# Fitting an antibody to a phage protein

The starting design is an antibody Fv that sits against a phage protein mainly through CDR-H2, the second hypervariable loop of its VH domain. All structures and outcomes here are computed predictions, not experimental measurements.

Target: MAYSYEVVRPFVDAEDNKPYEVGDIYPTDITDERITQLLHADNRYNKQYIKLVVDSKNTKAELIEIAHKHGIEVSENDTKADILDTLEG

Starting design: VH: QVQLVQSGAEVKKPGASVKVSCKASGYTSTDVDDHWVRQAPGQGLEWMGYIQNKPPIIEYNQKFKDRVTMTRDTSTSTVYMELSSLRSEDTAVYYCARYDTSDPSFSYWGQGTLVTVSS VL: DVVMTQSPLSLPVTLGQPASISCRSSQSLLDSKGDTLLHWFQQRPGQSPRRLIYKVSNRSSGVPDRFSGSGSGTDFTLKISRVEAEDVGVYYCSQDLEVPVTFGGGTKVEIK

Here is the predicted structure of the unmutated complex.
């Protein structure tokens, strides 16, 4: 299962004061709450800070697992290409 | 009642650094944003950056991003702003401000800290 | 950066009379939730700023009802219905829709 996060809005992580610039890779070992805050813009200013990056080297089953981890709705009846398009949004 | 109390006035030479503290007393909501704003003598207000608590992130005014560091110590209810490579144009009163994001009718400002940069 | 332009720069007023301060933003301040992120601050002589009005028209806690805010789009107004001696100071508009947060240049209210 291969995915990464790419920074789309500059910020400093307040936990360790580490700066992130647009295009940087953000760590994947984060909580569901942090995913909601940074990826899904569930924050005070409704800003997206990271985006999900996936590719076609994942199997369809892996893409479905990635979608479920990130709270993104997909169907087992969707094609692999459709799931990729949904995840890359 | 919430009060923000800042550290005392400082006199610095060009090239030095200064670290200003801002201690919150009273009730502290977990849904707050802490800002730093400065005011040069006879001038208006200039925003330097903030620390959001939810999400826990910091954004700086790009003008200062290479010289400013903001940190929070939750155990002492204190936020800090450190400005390095000081210049004479950094002479200003530095304010901390706290905005309650769960009840926006409440906001608080510190008393200000005068930082004077002179040779 | 979003530019905030205030007028007038200086506003001498007679005690008990109304005062009106204008603020214009270089872009709309409407956010994705339908809120307009325009705020007003007061700085009395020798004191820290305090927020008077948030999101165009909402008074902060403890702010007298003689202060009111209005406006939409890019044009906003702060009004004091009857100026009191304690209202002397500099008034700033501000936006926090975009980083950096920016302030207007200020309007100095004085009693004449």
């Amino acid at each position: 299962m291969a995915y990464s996060y790419e920074v789309v809005r500059p910020f400093v992580d307040a936990e360790d004061n580490k700066p992130y610039e647009v295009g940087d890779i953000y760590p994947t070992d984060i909580t569901d709450e942090r995913i909601t805050q940074l990826l899904h813009a569930d924050n005070r200013y409704n800003k997206q800070y990271i985006k999900l990056v996936v590719d076609s080297k994942n199997t369809k089953a892996e893409l479905i697992e990635i979608a479920h981890k990130h709270g993104i709705e997909v169907s087992e009846n969707d094609t692999k290409a459709d799931i990729l398009d949904t995840l890359e949004g | 009642q919430v009060q923000l109390v800042q550290s005392g006035a400082e006199v610095k030479k060009p090239g030095a650094s200064v670290k200003v503290s801002c201690k919150a007393s009273g009730y502290t909501s977990t849904d707050v944003d802490d800002h730093w704003v400065r005011q040069a003598p006879g001038q208006g207000l200039e925003w330097m950056g903030y620390i959001q608590n939810k999400p826990p992130i910091i954004e700086y005014n790009q003008k200062f991003k290479d010289r400013v560091t903001m940190t929070r110590d939750t155990s002492t209810s204190t936020v800090y702003m450190e400005l390095s490579s000081l210049r004479s144009e950094d002479t200003a009163v530095y304010y901390c401000a706290r905005y309650d994001t769960s009840d926006p009718s409440f906001s608080y400002w510190g008393q200000g800290t005068l930082v004077t940069v002179s040779s | 950066d979003v530019v905030m332009t205030q007028s007038p720069l200086s506003l001498p007023v007679t005690l008990g009379q109304p005062a009106s301060i204008s603020c214009r933003s270089s872009q709309s301040l409407l956010d994705s939730k339908g809120d307009t992120l325009l705020h007003w601050f007061q700085q009395r002589p020798g004191q820290s700023p305090r927020r008077l009005i948030y999101k165009v028209s909402n008074r902060s806690s403890g702010v007298p009802d003689r202060f009111s805010g209005s406006g939409s789009g890019t044009d906003f107004t702060l009004k004091i219905s009857r100026v009191e001696a304690e209202d002397v100071g500099v008034y700033y508009c501000s936006q926090d829709l975009e980083v950096p947060v920016t302030f207007g240049g200020g309007t100095k209210v004085e009693i004449k």

Numbering runs sequentially along each chain. Antibody residues carry a VH or VL label, and unlabelled residues belong to the target.

VH Pro56 and VH Ile58 form backbone-to-backbone hydrogen bonds with the target's Ala14 and Val12, while VH Ile57 rests against Phe11 and Tyr49. VH Glu59 makes a salt bridge with Arg9, and VH Asp33 makes another with Arg44, in a target loop. Each mutant is built from, and compared with, the best design so far: the incumbent.

## Around Arg44 and Glu33

Q: VH Thr101 leans on Arg44, and VL Glu98 grazes Lys47. Does VH T101D with VL E98Y undermine what the starting design already does well?

A: Yes, predicted binding weakens. VH Asp101 adds a salt bridge to Arg44, while VL Tyr98 still only skims Lys47. These contacts don't explain the loss, and neither mutation is kept.

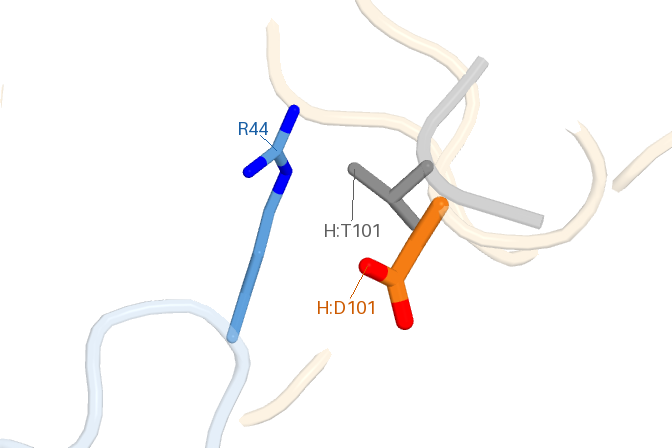
VH T101D beside Arg44, with the old side chain in gray, the new one in orange and the target in blue. Each close-up shows one of several predicted models, with close polar atoms joined by dashes; the text follows the consensus of the predictions, so the two can differ.

Q: VH Asp31 has no lasting target contact, and VH Lys54 only brushes Glu33, Gln37, Asn43 and Arg44. Is VH D31E/K54Y likely to hurt the interaction?

A: No, it is predicted to help, and this mutant becomes the incumbent. VH Tyr54 lies against Glu33 and hydrogen bonds to it, while VH Gln52 shifts from Tyr45 to Arg44, bonding to its backbone. VH Glu31 stays unengaged, so the tyrosine may be responsible, though the pair changes together.

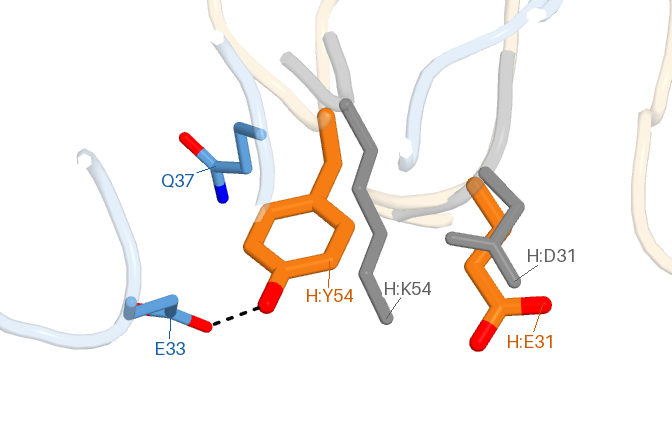
VH D31E/K54Y, with target residues Glu33 and Gln37.

## The CDR-H2 core and its flanks

Q: VH Gln52 holds the Arg44 backbone, and VH Pro56 touches Ala14, Glu15 and Arg34. Would VH Q52Y/P56L make a stronger or weaker binder?

A: Much weaker, by prediction. VH Tyr52 keeps the backbone bond, but VH Leu56 loses Arg34, the VH Glu59 bridge to Arg9 breaks, and VL Arg51 ends up near the equally positive Arg44. The larger side chains may push the antibody out of position.

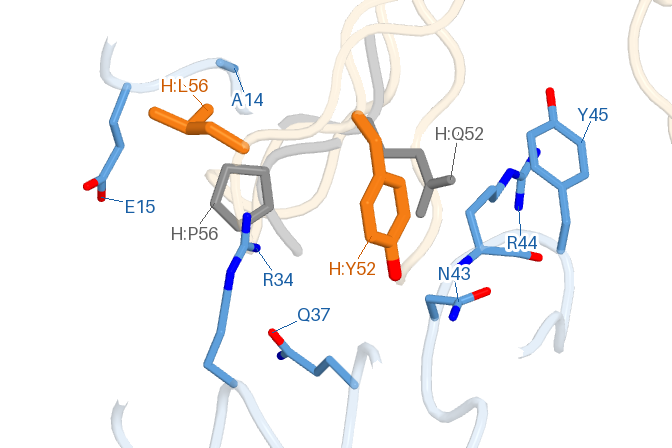
VH Q52Y/P56L among Ala14, Glu15, Arg34, Asn43 and Arg44.

Q: VH Asp33 pairs with Arg44, VH Tyr50 meets Tyr45, VH Tyr54 bonds to Glu33, and VH Ile57 nestles among Phe11, Leu38, Asn43 and Tyr49. Would the antibody bind better or worse after VH D33G/Y50L/Y54W/I57T?

A: Far worse, as modelled. VH Leu50 and VH Trp54 still reach the target, but the Arg44 bridge and Glu33 hydrogen bond vanish, and VH Thr57 retains only Phe11. Losing both charge pairing and hydrophobic burial probably accounts for the drop.

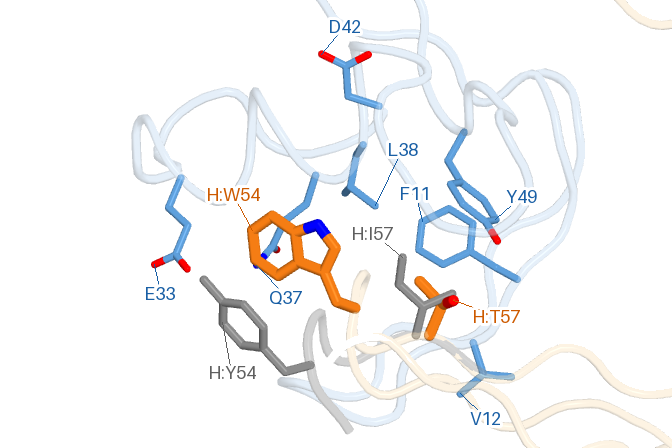
VH Y54W/I57T, with Phe11, Glu33, Gln37, Leu38 and Tyr49.

Q: VH Tyr54 engages Glu33, and VH Ile58 covers Val12 and Ala14. How does predicted affinity change with VH Y54H/I58V?

A: Predicted affinity falls sharply. VH His54 only grazes Glu33 and Gln37, perhaps because it lacks tyrosine's reach. VH Val58 keeps both partners, but VH Pro56 no longer presses against Ala14 and VH Ile57 leaves Asn43, suggesting a looser loop.

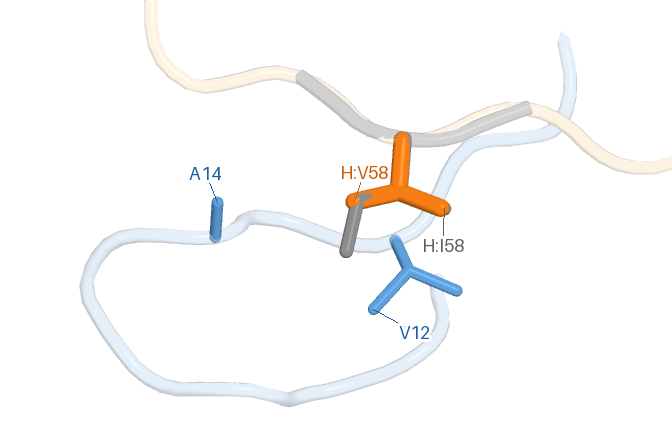
VH I58V next to Val12 and Ala14.

Q: VH Ile57 is surrounded by Phe11, Leu38, Asn43 and Tyr49. Does VH I57Y undermine the incumbent's fit?

A: Yes, predicted binding is far poorer. No reliable pose emerges, so the new contacts are unknown. A plausible reading is that this largely hydrophobic hollow cannot house a long ring with a polar tip.

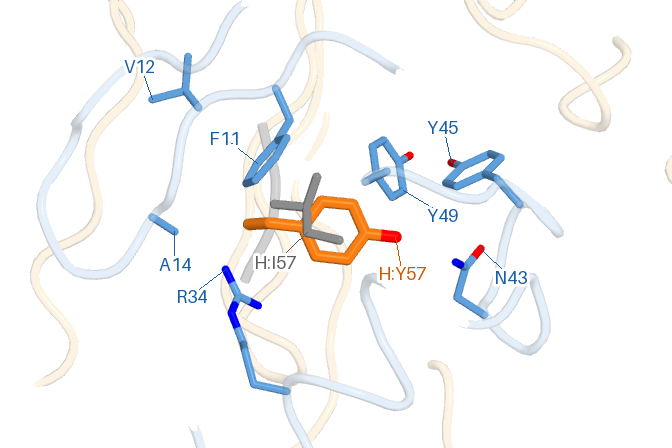
VH I57Y, with Phe11, Asn43, Tyr45 and Tyr49.

Q: VH Ile58 bonds to the Val12 backbone and lays its side chain over Val12 and Ala14. Is VH I58R likely to hurt?

A: Yes, it is predicted to hurt badly. VH Arg58 preserves the backbone bond but gives up both nonpolar contacts. The hydrogen bonds from VH Gln52 to Arg44 and from VH Tyr54 to Glu33 also disappear. A flexible, charged side chain seems a poor cover for this small greasy patch.

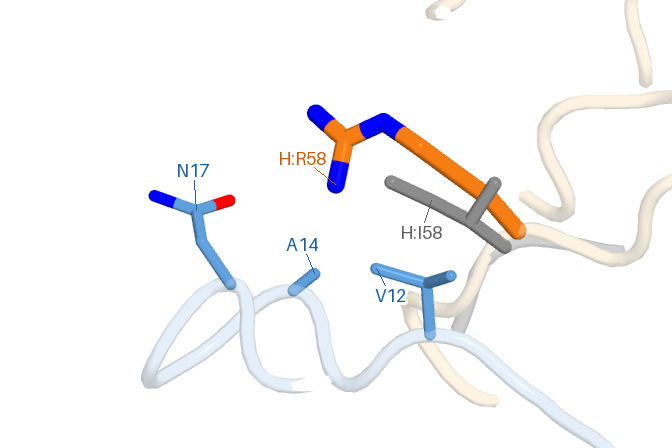
VH I58R alongside Val12, Ala14 and Asn17.

Q: VH Tyr50 and VL Val99 both touch Tyr45, VH Thr101 meets Arg44, and VL Ser32 brushes Asn46. Would VH Y50W/T101E with VL S32T/V99E give a stronger or weaker binder?

A: Much weaker, as computed. VL Thr32 bonds to Asn46, and VL Glu99 and VL Glu98 both pair with Arg9. However, VL Glu99 leaves Tyr45, and VH Gln52 and VH Tyr54 again lose their hydrogen bonds. The new attractions may come at the expense of CDR-H2's seating.

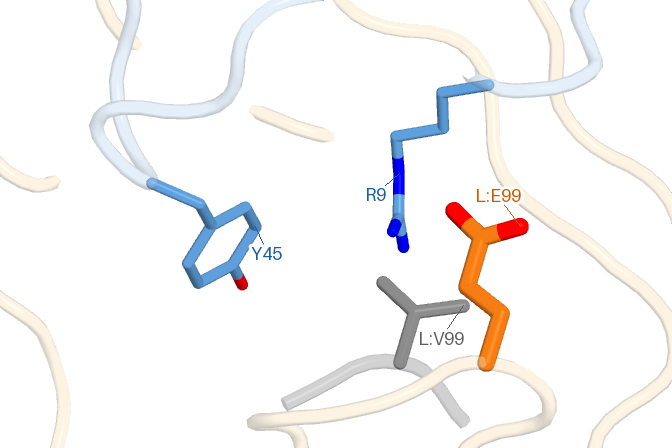
VL V99E, with Arg9 and Tyr45.

Q: VH Ile58 spans Val12 and Ala14. Would binding be better or worse after VH I58V alone?

A: Worse, the prediction says. VH Val58 keeps Val12 but here misses Ala14, and VH Ile57 again loses Asn43. Isoleucine's extra carbon apparently helps seat the loop. The loss is milder than with VH Y54H/I58V, suggesting that the histidine carries its own cost in that pair.

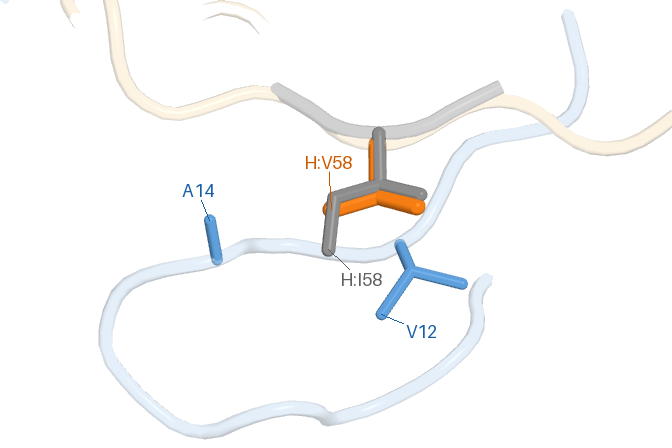
VH I58V beside target residues Val12 and Ala14.

## The CDR-H2 tip and the target helix

Q: VH Pro55 touches Gln37 and Asn43, and VH Pro56 sits against Ala14, Glu15 and Arg34. What does VH P55S/P56A do to predicted affinity?

A: Predicted affinity rises, and both mutations join the incumbent. VH Ser55 adds a backbone hydrogen bond to Arg34, and VH Ala56 preserves the bonds to Ala14 and Arg34. Removing two rigid prolines may let the backbone settle against the helix, even though VH Tyr54 lies less snugly on Glu33.

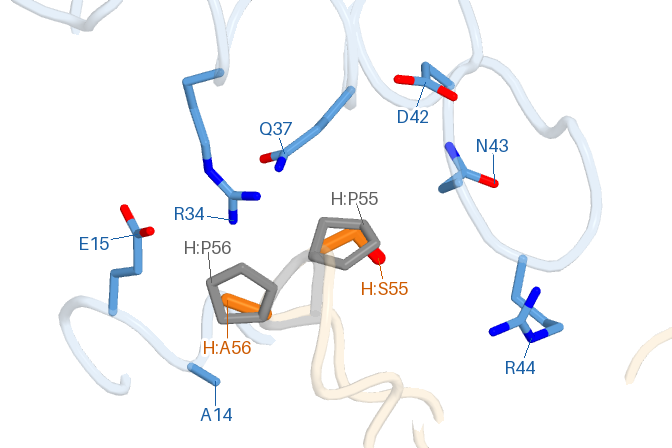
VH P55S/P56A, with Ala14, Glu15, Arg34 and Gln37.

Q: VH Ser55 bonds to Arg34 through its backbone and touches Gln37. Does VH S55H undermine that arrangement?

A: No, it builds on it, improving predicted binding and giving a new incumbent. VH His55 keeps both interactions and also reaches Asn43. Its polar ring likely fills space that serine leaves empty between the helix and the following loop.

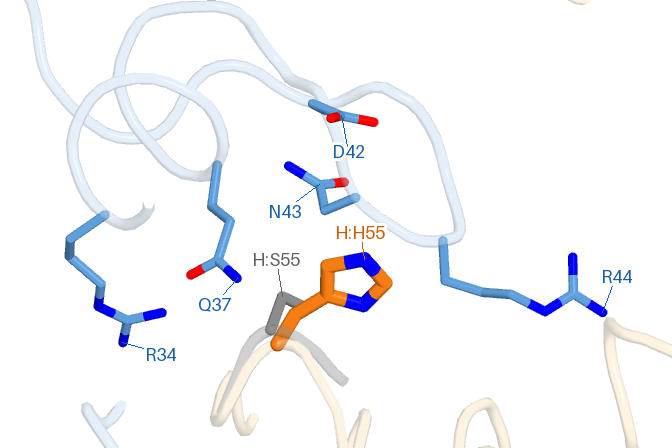
VH S55H near Arg34, Gln37 and Asn43.

Q: VH Tyr54 bonds to Glu33, and VH His55 contacts Arg34, Gln37 and Asn43. Is VH Y54K/H55S likely to hurt the interaction?

A: No, predicted binding stays about the same, and the incumbent remains. VH Lys54 merely skims Gln37, and VH Ser55 loses Asn43. The contacts don't explain the tie, but it suggests the Glu33 bond is dispensable in this version of the loop.

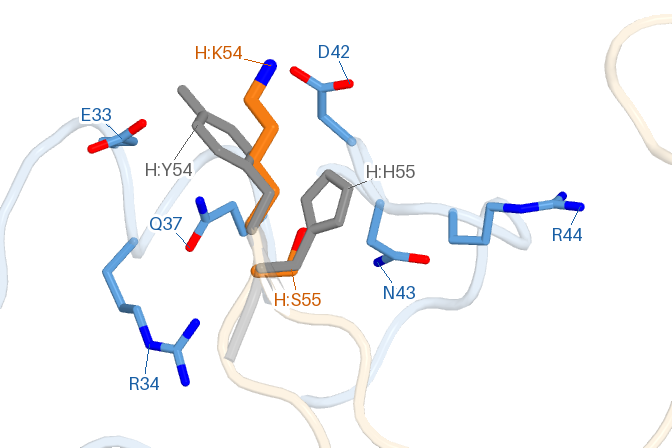
VH Y54K/H55S, with Glu33, Arg34, Gln37 and Asn43.

## From the strand to the Arg44 loop

Q: VH Tyr54 reaches Glu33, VH Ala56 adjoins Ala14, Glu15 and Arg34, VH Glu59 holds Arg9 and Tyr49, and VH Thr101 touches Arg44. Would VH Y54S/A56E/E59W/T101Q make a stronger or weaker binder?

A: Far weaker in the prediction, with a pose too uncertain to read. Placing an acid beside Glu15 and removing Arg9's partner are both plausible causes, but neither is isolated.

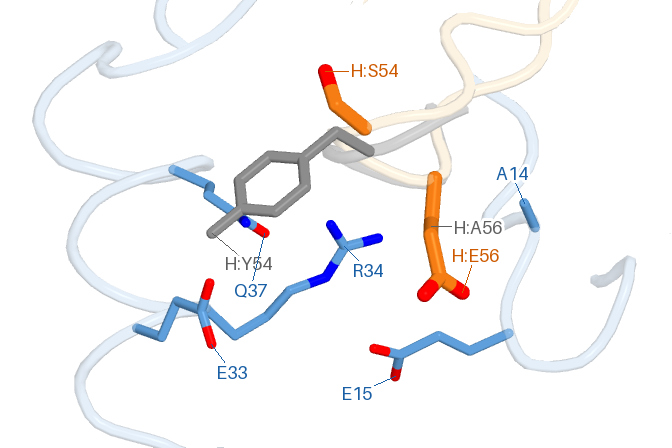
VH Y54S/A56E, with Ala14, Glu15, Glu33 and Arg34.

Q: VH Gln52 holds Arg44, VH His55 meets Arg34, Gln37 and Asn43, VH Ile58 covers Val12 and Ala14, and VL Asp96 hydrogen bonds to Tyr45. Would binding be better or worse after VH Q52M/H55Q/I58Y with VL D96F?

A: It is expected to be much worse. VH Met52 lies along Asn43, Arg44 and Tyr45, and VH Gln55 matches histidine's contacts. The damage more likely comes from VH Tyr58 missing Ala14 and VL Phe96 letting go of Tyr45.

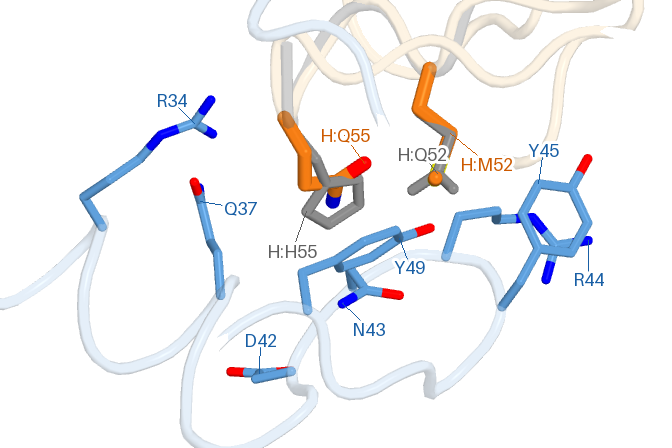
VH Q52M/H55Q among Arg34, Gln37, Asn43, Arg44 and Tyr45.

Q: VH Glu31 has no stable partner, VH Gln52 and VH Thr101 contact Arg44, and VH Tyr54 bonds to Glu33. How does predicted affinity respond to VH E31D/Q52L/Y54K/T101Y?

A: Predicted affinity rises, making this the incumbent. VH Asp31 forms a salt bridge with Arg44, VH Tyr101 lies against that arginine, and VH Leu52 trades a hydrogen bond for nonpolar contact with Arg44 and Tyr45. VL Leu37 also reaches Tyr45, while VH Lys54 releases Glu33. Enclosing the target loop probably outweighs the lost bonds, though no single mutation can take the credit.

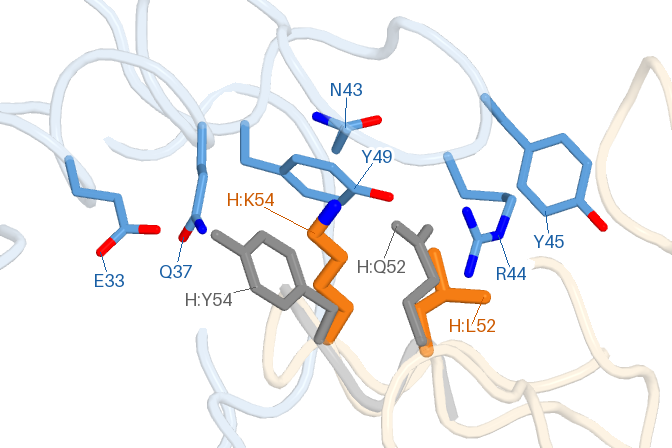
VH Q52L/Y54K, with Glu33, Gln37, Arg44 and Tyr45.

## The whole interface

That mutant is the best design overall, predicted to bind far better than the start. With VH Asp31 and VH Lys54 restored, its net changes are VH Q52L/P55H/P56A/T101Y.

Final design: VH: QVQLVQSGAEVKKPGASVKVSCKASGYTSTDVDDHWVRQAPGQGLEWMGYILNKHAIIEYNQKFKDRVTMTRDTSTSTVYMELSSLRSEDTAVYYCARYDYSDPSFSYWGQGTLVTVSS VL: DVVMTQSPLSLPVTLGQPASISCRSSQSLLDSKGDTLLHWFQQRPGQSPRRLIYKVSNRSSGVPDRFSGSGSGTDFTLKISRVEAEDVGVYYCSQDLEVPVTFGGGTKVEIK

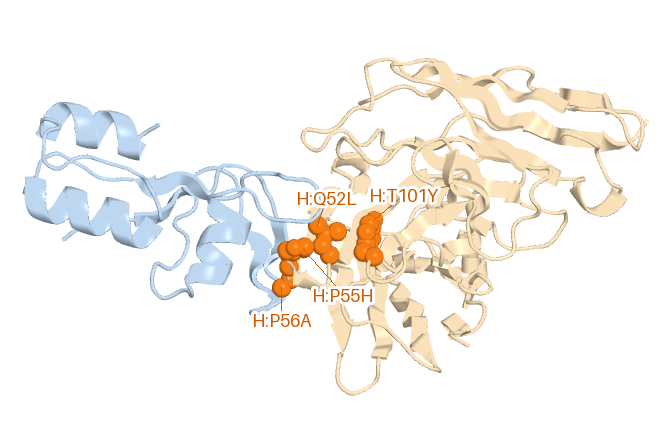
The final complex, with the target in pale blue, the antibody in pale orange and side chains that differ from the start as orange spheres.

The predictions favor a CDR-H2 backbone bonded to Val12, Ala14 and Arg34, supported by isoleucines at VH 57 and VH 58. At the tip, histidine at VH 55 and a small alanine at VH 56 do better than two prolines.

Around Arg44, the favored design combines aspartates at VH 31 and VH 33 with leucine at VH 52 and an aromatic ring at VH 101. It also keeps VH Tyr50 and VL Asp96 on Tyr45, and VH Glu59 on Arg9 and Tyr49. Either lysine or tyrosine can serve at VH 54, depending on the rest of the design.

The predictions argue against tyrosine at VH 57, against arginine or valine at VH 58 and, less certainly, against larger residues at VH 56. They also give no reason to chase extra salt bridges at the cost of CDR-H2's close fit.